A long helical face lined with both hydrocarbon and charge poses a problem of balance: a partner must cover the nonpolar patches without stranding the polar groups between them. The target here, a ribosome recycling factor domain-containing protein from Alphaproteobacteria, presents such a face, with loops and short strands alongside. Its partner is a helical minibinder of 94 residues. All structures and binding outcomes described here are computed, not measured.

Target sequence: MGLRAGRANPAMLEPIMVDAYGSKMPLNQVGNVSAPESRLLTVSVWDASMAPAVEKAIRESDLGLNPMAEGGLIRVPIPDLSEERRKDMVKVAARYAEACKVAMRNIRRDGIEIARKAEKKG

Starting binder sequence: SEEEKEERKLVDEEVKVLKEMEDLFKALVKAYEKAKEKGDEEAAKKLKKLMRKLGRIVKRFVKILTQLNNEYLYEQLKKAGGFSDFFALIDKYQ

Folding the sequences together gives this model.
């Protein structure tokens, strides 16, 4: 169980938000996500009318996925990653983690200062 | 392998960073709601700007992490409680 590009995992779709009923909802709240095959995810929507919105959300997610809606079921083939691409993505993710640490430090500092000033006033 | 062990350490750190961002976001929400209760609109406005900035950073980081398509990453994210509720919280305060 390493960092290799692997089987389809429903967690891949976890960050996806769907425009549902006038608001954005996590994809797993508009349907059931399954991995029936090693390179295939499916989303079975609770409400078949939501299938186009789910398909659009997955396509526009920047995950490089090409969903195909078949009624109330969206099929999401999972592309294979070359080893070279996988190693590149490991480095990209690590660099973003470091940038996130810097951003958190700055945001925490600013938030504490706002709270400190608010306490003095009140 | 040794390479796999190093990559797992990187994933562990990434999940930790993501959890820390969630904790910070929740702290900002609490501070924002307190400012709103007190009628301190200036503080509330500033805190909401910080929440929006952090939310954008979190969403981008998670999208990058999911591009790894990594079973160990998904196991660690699941152990940390997943993040769909966190994304819903971010969208609530956009």
């Amino acid at each position: 169980m390493g960092l290799r590009a692997g089987r389809a995992n429903p967690a891949m779709l976890e960050p996806i938000m769907v425009d549902a009923y006038g608001s954005k909802m996590p994809l797993n709240q508009v349907g059931n996500v399954s991995a029936p095959e090693s390179r295939l995810l499916t989303v079975s929507v609770w409400d078949a009318s939501m299938a186009p919105a789910v398909e659009k959300a997955i396509r526009e997610s920047d995950l490089g996925l090409n969903p195909m809606a078949e009624g109330g079921l969206i099929r999401v083939p999972i592309p294979d990653l070359s080893e070279e691409r996988r190693k590149d993505m490991v480095k990209v993710a690590a660099r973003y983690a470091e940038a996130c640490k810097v951003a958190m430090r700055n945001i925490r500092r600013d938030g504490i200062e706002i709270a400190r000033k608010a306490e003095k006033k009140g | 392998s040794e390479e796999e062990k190093e990559e797992r350490k990187l994933v562990d750190e990434e999940v930790k960073v993501l959890k820390e961002m969630e904790d910070l976001f929740k702290a900002l929400v609490k501070a924002y709601e307190k400012a709103k209760e007190k009628g301190d609109e200036e503080a509330a406005k500033k805190l909401k700007k910080l929440m929006r900035k952090l939310g954008r950073i979190v969403k981008r980081f998670v999208k990058i992490l999911t591009q790894l398509n990594n079973e160990y990453l998904y196991e660690q994210l699941k152990k940390a409680g997943g993040f769909s509720d966190f994304f819903a919280l971010i969208d609530k305060y956009q």

The first round makes the substitution T66V in the binder's second helix, and predicted binding improves. Threonine rests against the target's P15 alone, whereas valine also reaches target M12 and L63. Exchanging a hydroxyl for a methyl keeps the branched shape and probably suits these nonpolar neighbours better. Although binder Q67 loses its hydrogen bond to the backbone of target D62, V66 is carried forward in the running best.

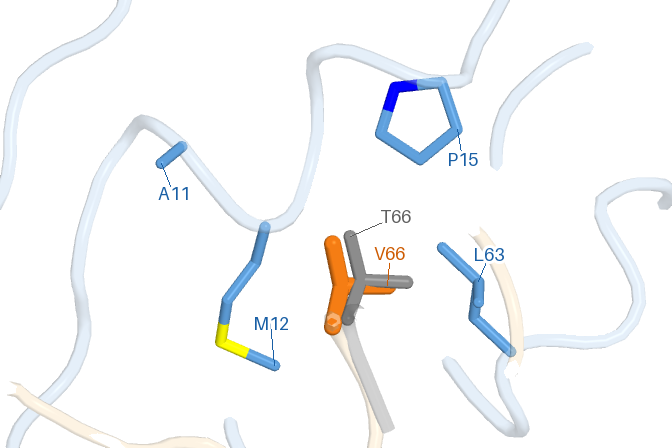
T66V beside target A11, M12, P15 and L63, with the old side chain in gray, the new one in orange and target residues in blue. Here and below, any dashes link polar atoms that lie close in one sampled model; the discussion ignores those that don't recur across predictions.

Modelled binding after E7R, L28F and K46E remains comparable. Arginine at binder position 7 gives up glutamate's salt bridge to target R86 and its contact with V90. F28 settles against target I107 and G111, which leucine only grazes, and position 46 lies on target I114 with either charge. Gains and losses may cancel, and none of these substitutions is kept.

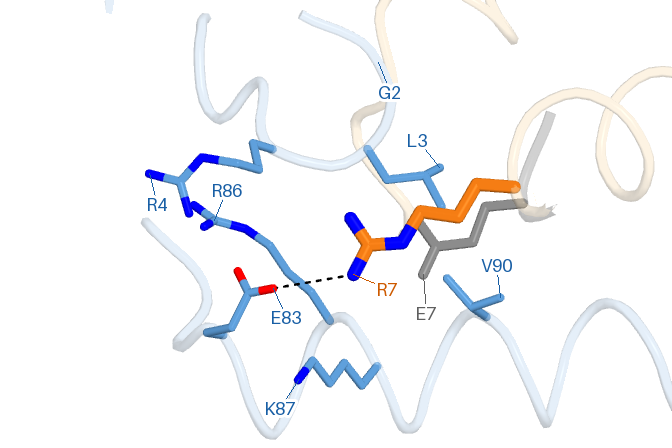
E7R with target G2, L3, R4, E83, R86, K87 and V90.

The model suggests that Q67E leaves affinity where it was. In the running best, this glutamine only brushes target D62, L63, L81 and M89. Glutamate is similarly detached, coming near target R85 without forming a salt bridge. The added charge seems to find no firm partner, and glutamine stays.

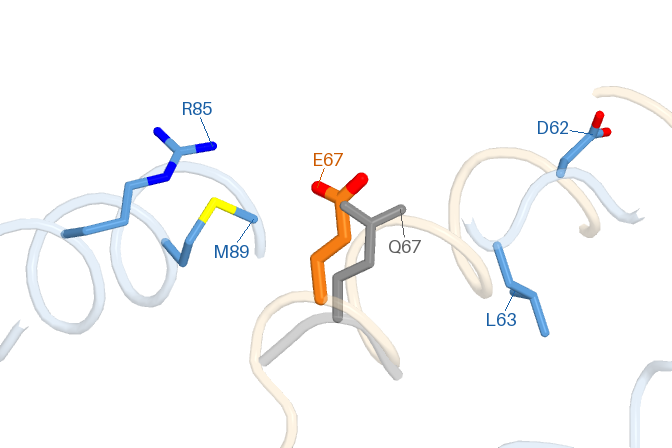
Q67E with target D62, L63, R85 and M89.

With V17E, L65Y and Y74K together, predicted binding suffers. E17 extends valine's contact with target K101 to A97 and M104, while Y65 and K74 hydrogen-bond to the target backbone at A93 and R7 respectively. However, position 74 loses target A11, and binder E14 loses its hold on target A93 and A94. The new polar contacts may not repay the cost of burying polar groups, and the set is dropped.

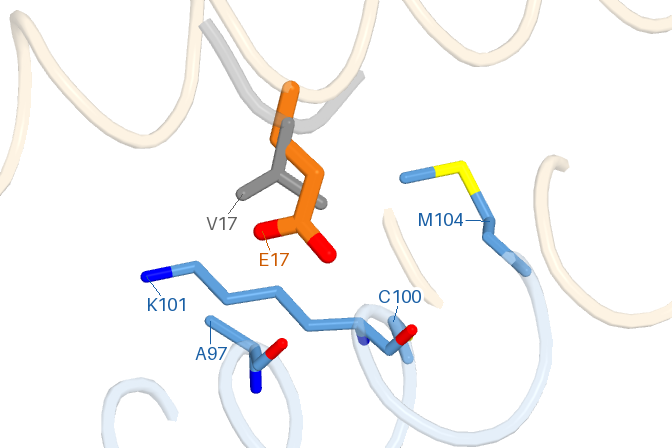
V17E with target A97, C100, K101 and M104.

Computed binding after R60K is comparable to that of the running best. Both side chains lie against target Y96, and both offer a hydrocarbon stem with a positive tip. The guanidinium group appears to add nothing special, though arginine is retained.

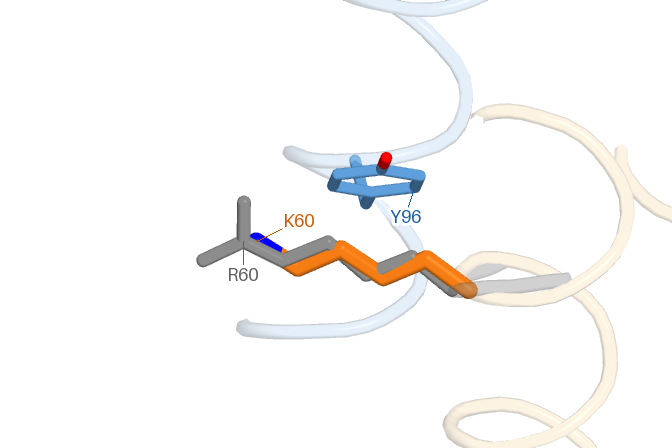
R60K with target Y96.

The next round combines E7L, I57H and D91E, and the model puts affinity higher than before. L7 trades the salt bridge with target R86 for nonpolar contact with L3, while still touching V90. H57 hydrogen-bonds to target Y96 and meets A103, where isoleucine makes only glancing contact. E91, a methylene longer than aspartate, reaches properly onto target M17 and K24. Each is a plausible contributor, and all three enter the running best without the credit being separable.

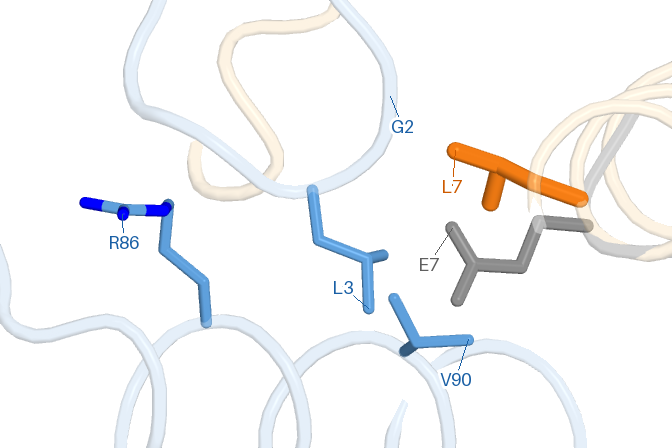
E7L with target G2, L3, R86 and V90.

As for L47Y, predicted binding is unaffected. Tyrosine preserves leucine's contact with target I114, adds G111 and hydrogen-bonds to the backbone of A115. A hydrogen bond that merely replaces one to water can be worth little, which may be the case here. Leucine remains in the running best.

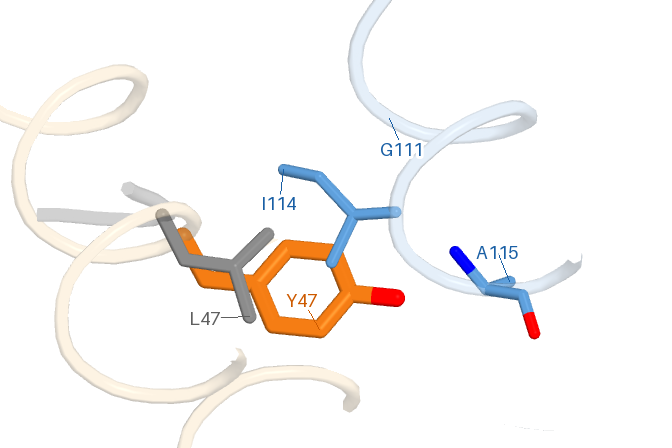
L47Y with target G111, I114 and A115.

After E20D, K46Q and L50I, modelled binding again remains comparable. Each replacement keeps its predecessor's partners on the target: M104 for D20, I114 for Q46, and I107 and D110 for I50. These contacts appear to tolerate modest changes of length, charge or branching, and the substitutions are set aside.

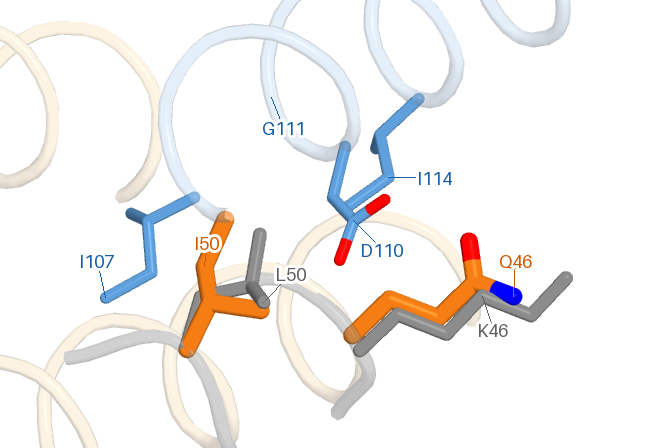
L50I and K46Q with target I107, D110, G111 and I114.

The model suggests that L24D, L47Y and Y74F together raise affinity. D24 gives up leucine's contacts with target M104 and I107 but forms a salt bridge with R108. Y47 again bonds to the backbone of target A115, and F74 covers target N9, A11 and M12 just as tyrosine does, without the hydroxyl. Since L47Y alone is neutral, the gain probably comes from the new charge pair, the less polar ring or the combination. All three are carried forward.

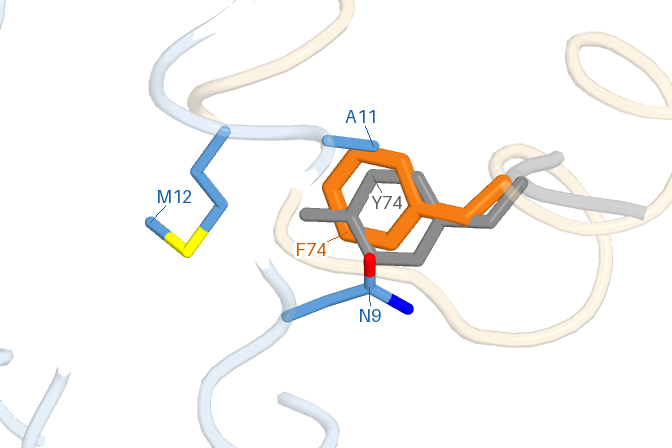
Y74F with target N9, A11 and M12.

When L28A, V66L and N70I are combined, predicted binding suffers greatly. A28 loses leucine's slight touch on target I107, and L66 keeps valine's partners, target M12 and P15. I70 brings a previously unengaged loop position against target L3 and R86. Nearby, binder K63, I64 and L68 lose contact with target P15, V92 and A93 respectively. Extra bulk at 66 or 70 may unseat the second helix, and the running best stands.

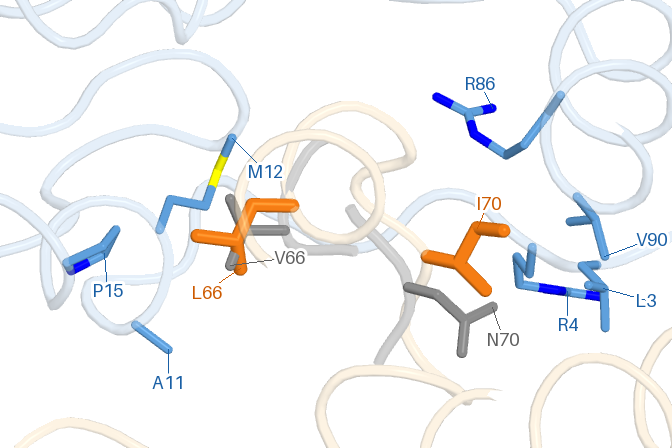
V66L and N70I with target L3, R4, A11, M12, P15, R86 and V90.

Computed binding after F61H, K63E and F87Y deteriorates. H61 keeps phenylalanine's place on target Y96, A97 and C100, and Y87 stays on target P15 and M17, but both bring polarity to largely nonpolar patches. E63 forfeits lysine's hydrogen bond to the backbone of target S61 and puts a negative charge near target D62. Repulsion and polar burial are both plausible causes, and nothing is kept.

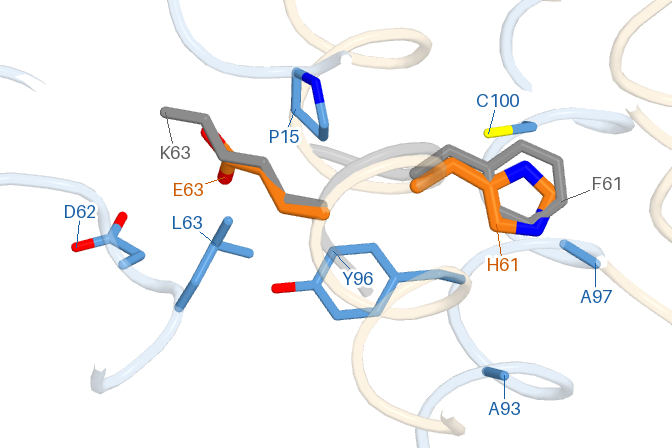
F61H and K63E with target P15, D62, L63, A93, Y96, A97 and C100.

According to the model, L28Y, D40Q and K53M leave affinity where it was. Y28 meets target I107 more fully than leucine, and M53 rests on I107 as lysine does. Q40 loses aspartate's salt bridge to target K121. That pairing may be worth little, or better packing may offset its loss. The running best is unchanged.

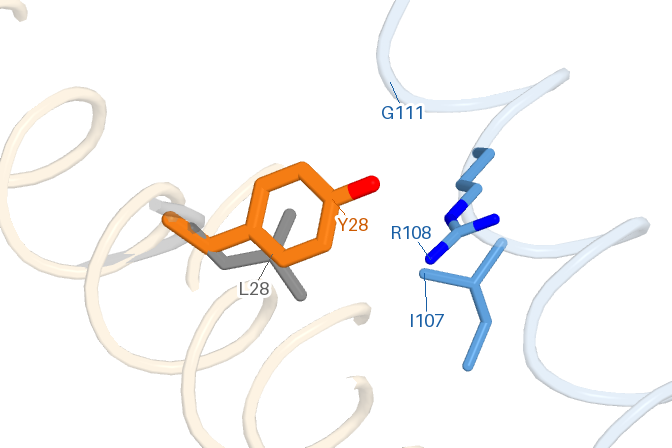
L28Y with target I107, R108 and G111.

With E14S, M21K and L50F, predicted binding suffers severely. Serine is too short to keep glutamate's contact with target A93 and its hydrogen bond to the backbone of A94. K21 loses methionine's contact with target C100 and brings a charge to M104. F50 gains target G111 but leaves I114, as does binder Y47. With the interface disturbed at several points along the target helix, no single substitution can be blamed, and all are discarded.

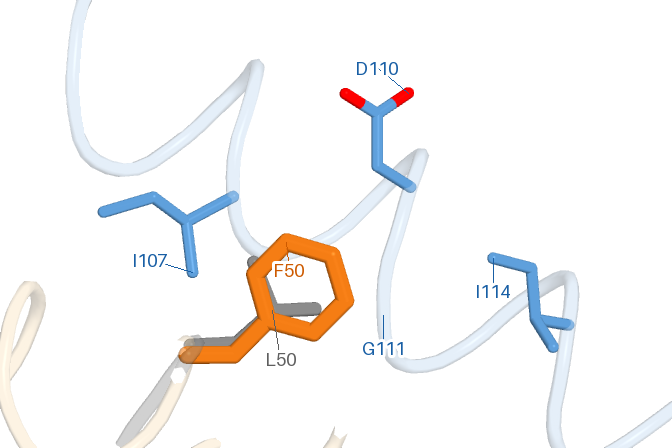
L50F with target I107, D110, G111 and I114.

Modelled binding deteriorates after E3I, L28F and N70L. I3 loses glutamate's faint contact with target L3 and K87, while F28 again lies on target I107 and G111. Unlike asparagine, L70 presses on target R86, and binder L68 once more loses target A93. This echo of N70I casts suspicion on position 70, although neither substitution there is tested alone. The set is dropped.

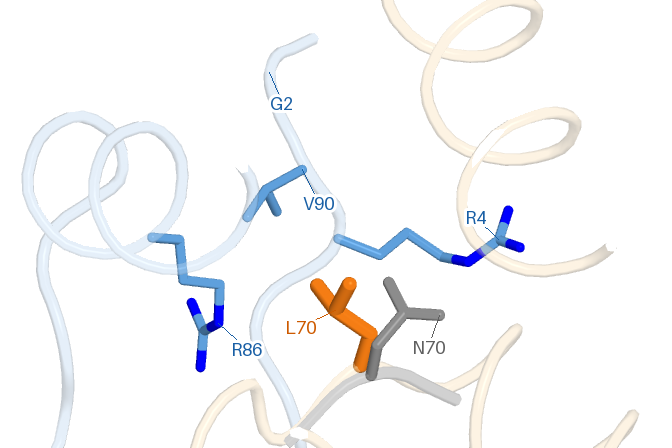
N70L with target G2, R4, R86 and V90.

R60K returns on the present running best, and the model again leaves affinity unchanged. Lysine takes over arginine's contact with target Y96, supporting the inference that either long, basic side chain serves. R60 stays.

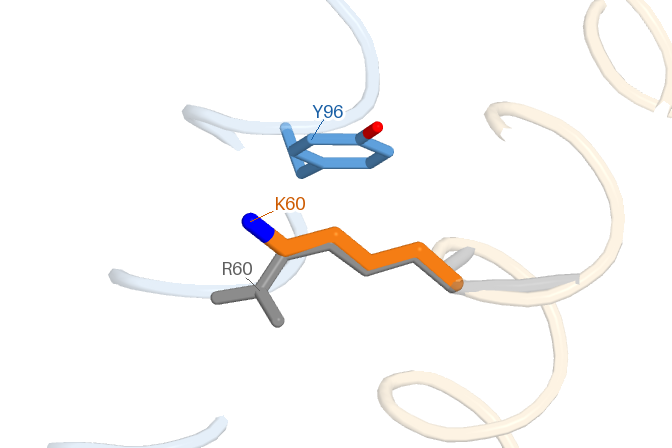
R60K with target Y96.

In a round joining L10V, Y47H and E91R, predicted binding suffers. Position 10 makes only marginal contact as either leucine or valine. H47 keeps target I114 but loses tyrosine's bond to the A115 backbone. R91 leaves target M17 and sets a positive charge beside K24, while binder S84 loses its contacts with target P26 and N28. Repulsion that loosens the fourth helix is a reasonable, though unisolated, explanation, and none is kept.

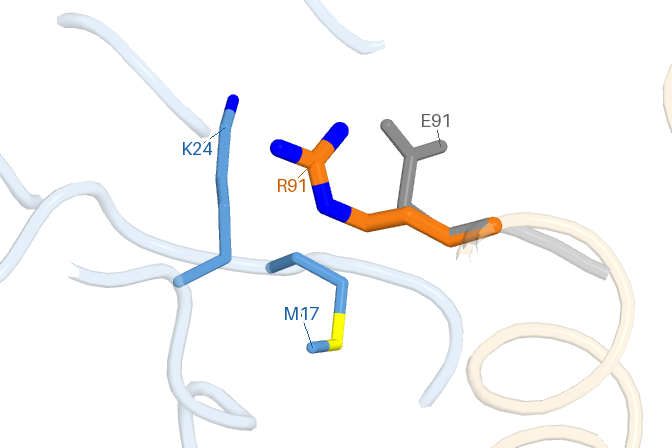
E91R with target M17 and K24.

The best design overall is therefore that of round nine, carrying E7L, L24D, L47Y, I57H, T66V, Y74F and D91E. It is predicted to bind far better than the starting binder, and its interface is modelled with confidence.

Final binder sequence: SEEEKELRKLVDEEVKVLKEMEDDFKALVKAYEKAKEKGDEEAAKKYKKLMRKLGRHVKRFVKILVQLNNEYLFEQLKKAGGFSDFFALIEKYQ

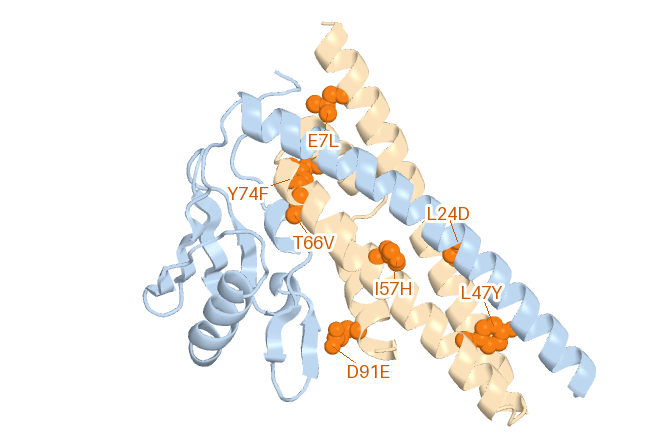
The whole final complex, with the target in pale blue, the binder in pale orange and side chains that differ from the start as orange spheres.

The predictions favor a binder that covers two regions of this target with well-fitted nonpolar side chains. Along the long target helix, binder L7, M21, L50, L54, F61, I64 and L68 follow the surface from M89 to I114. On the adjoining patch around target M12, P15 and M17, they favor the binder's F74, F87 and compact V66, the only substitution shown to help on its own.

Polar residues are favored where they have a definite partner: binder E14 with the backbone of target A94, H57 with Y96, K63 with the backbone of S61, and the acids E13, D24 and E91 beside target K101, R108 and K24. Binder positions 46, 60 and 67 appear tolerant of the changes tried.

The designs predicted to bind less well suggest what to avoid, with the caution that each carries several substitutions: like charges facing target D62 or K24, large hydrophobic residues at binder position 70, extra bulk at 50 or 66, a short side chain at 14, and charged or more polar replacements at 21, 61, 74 and 87.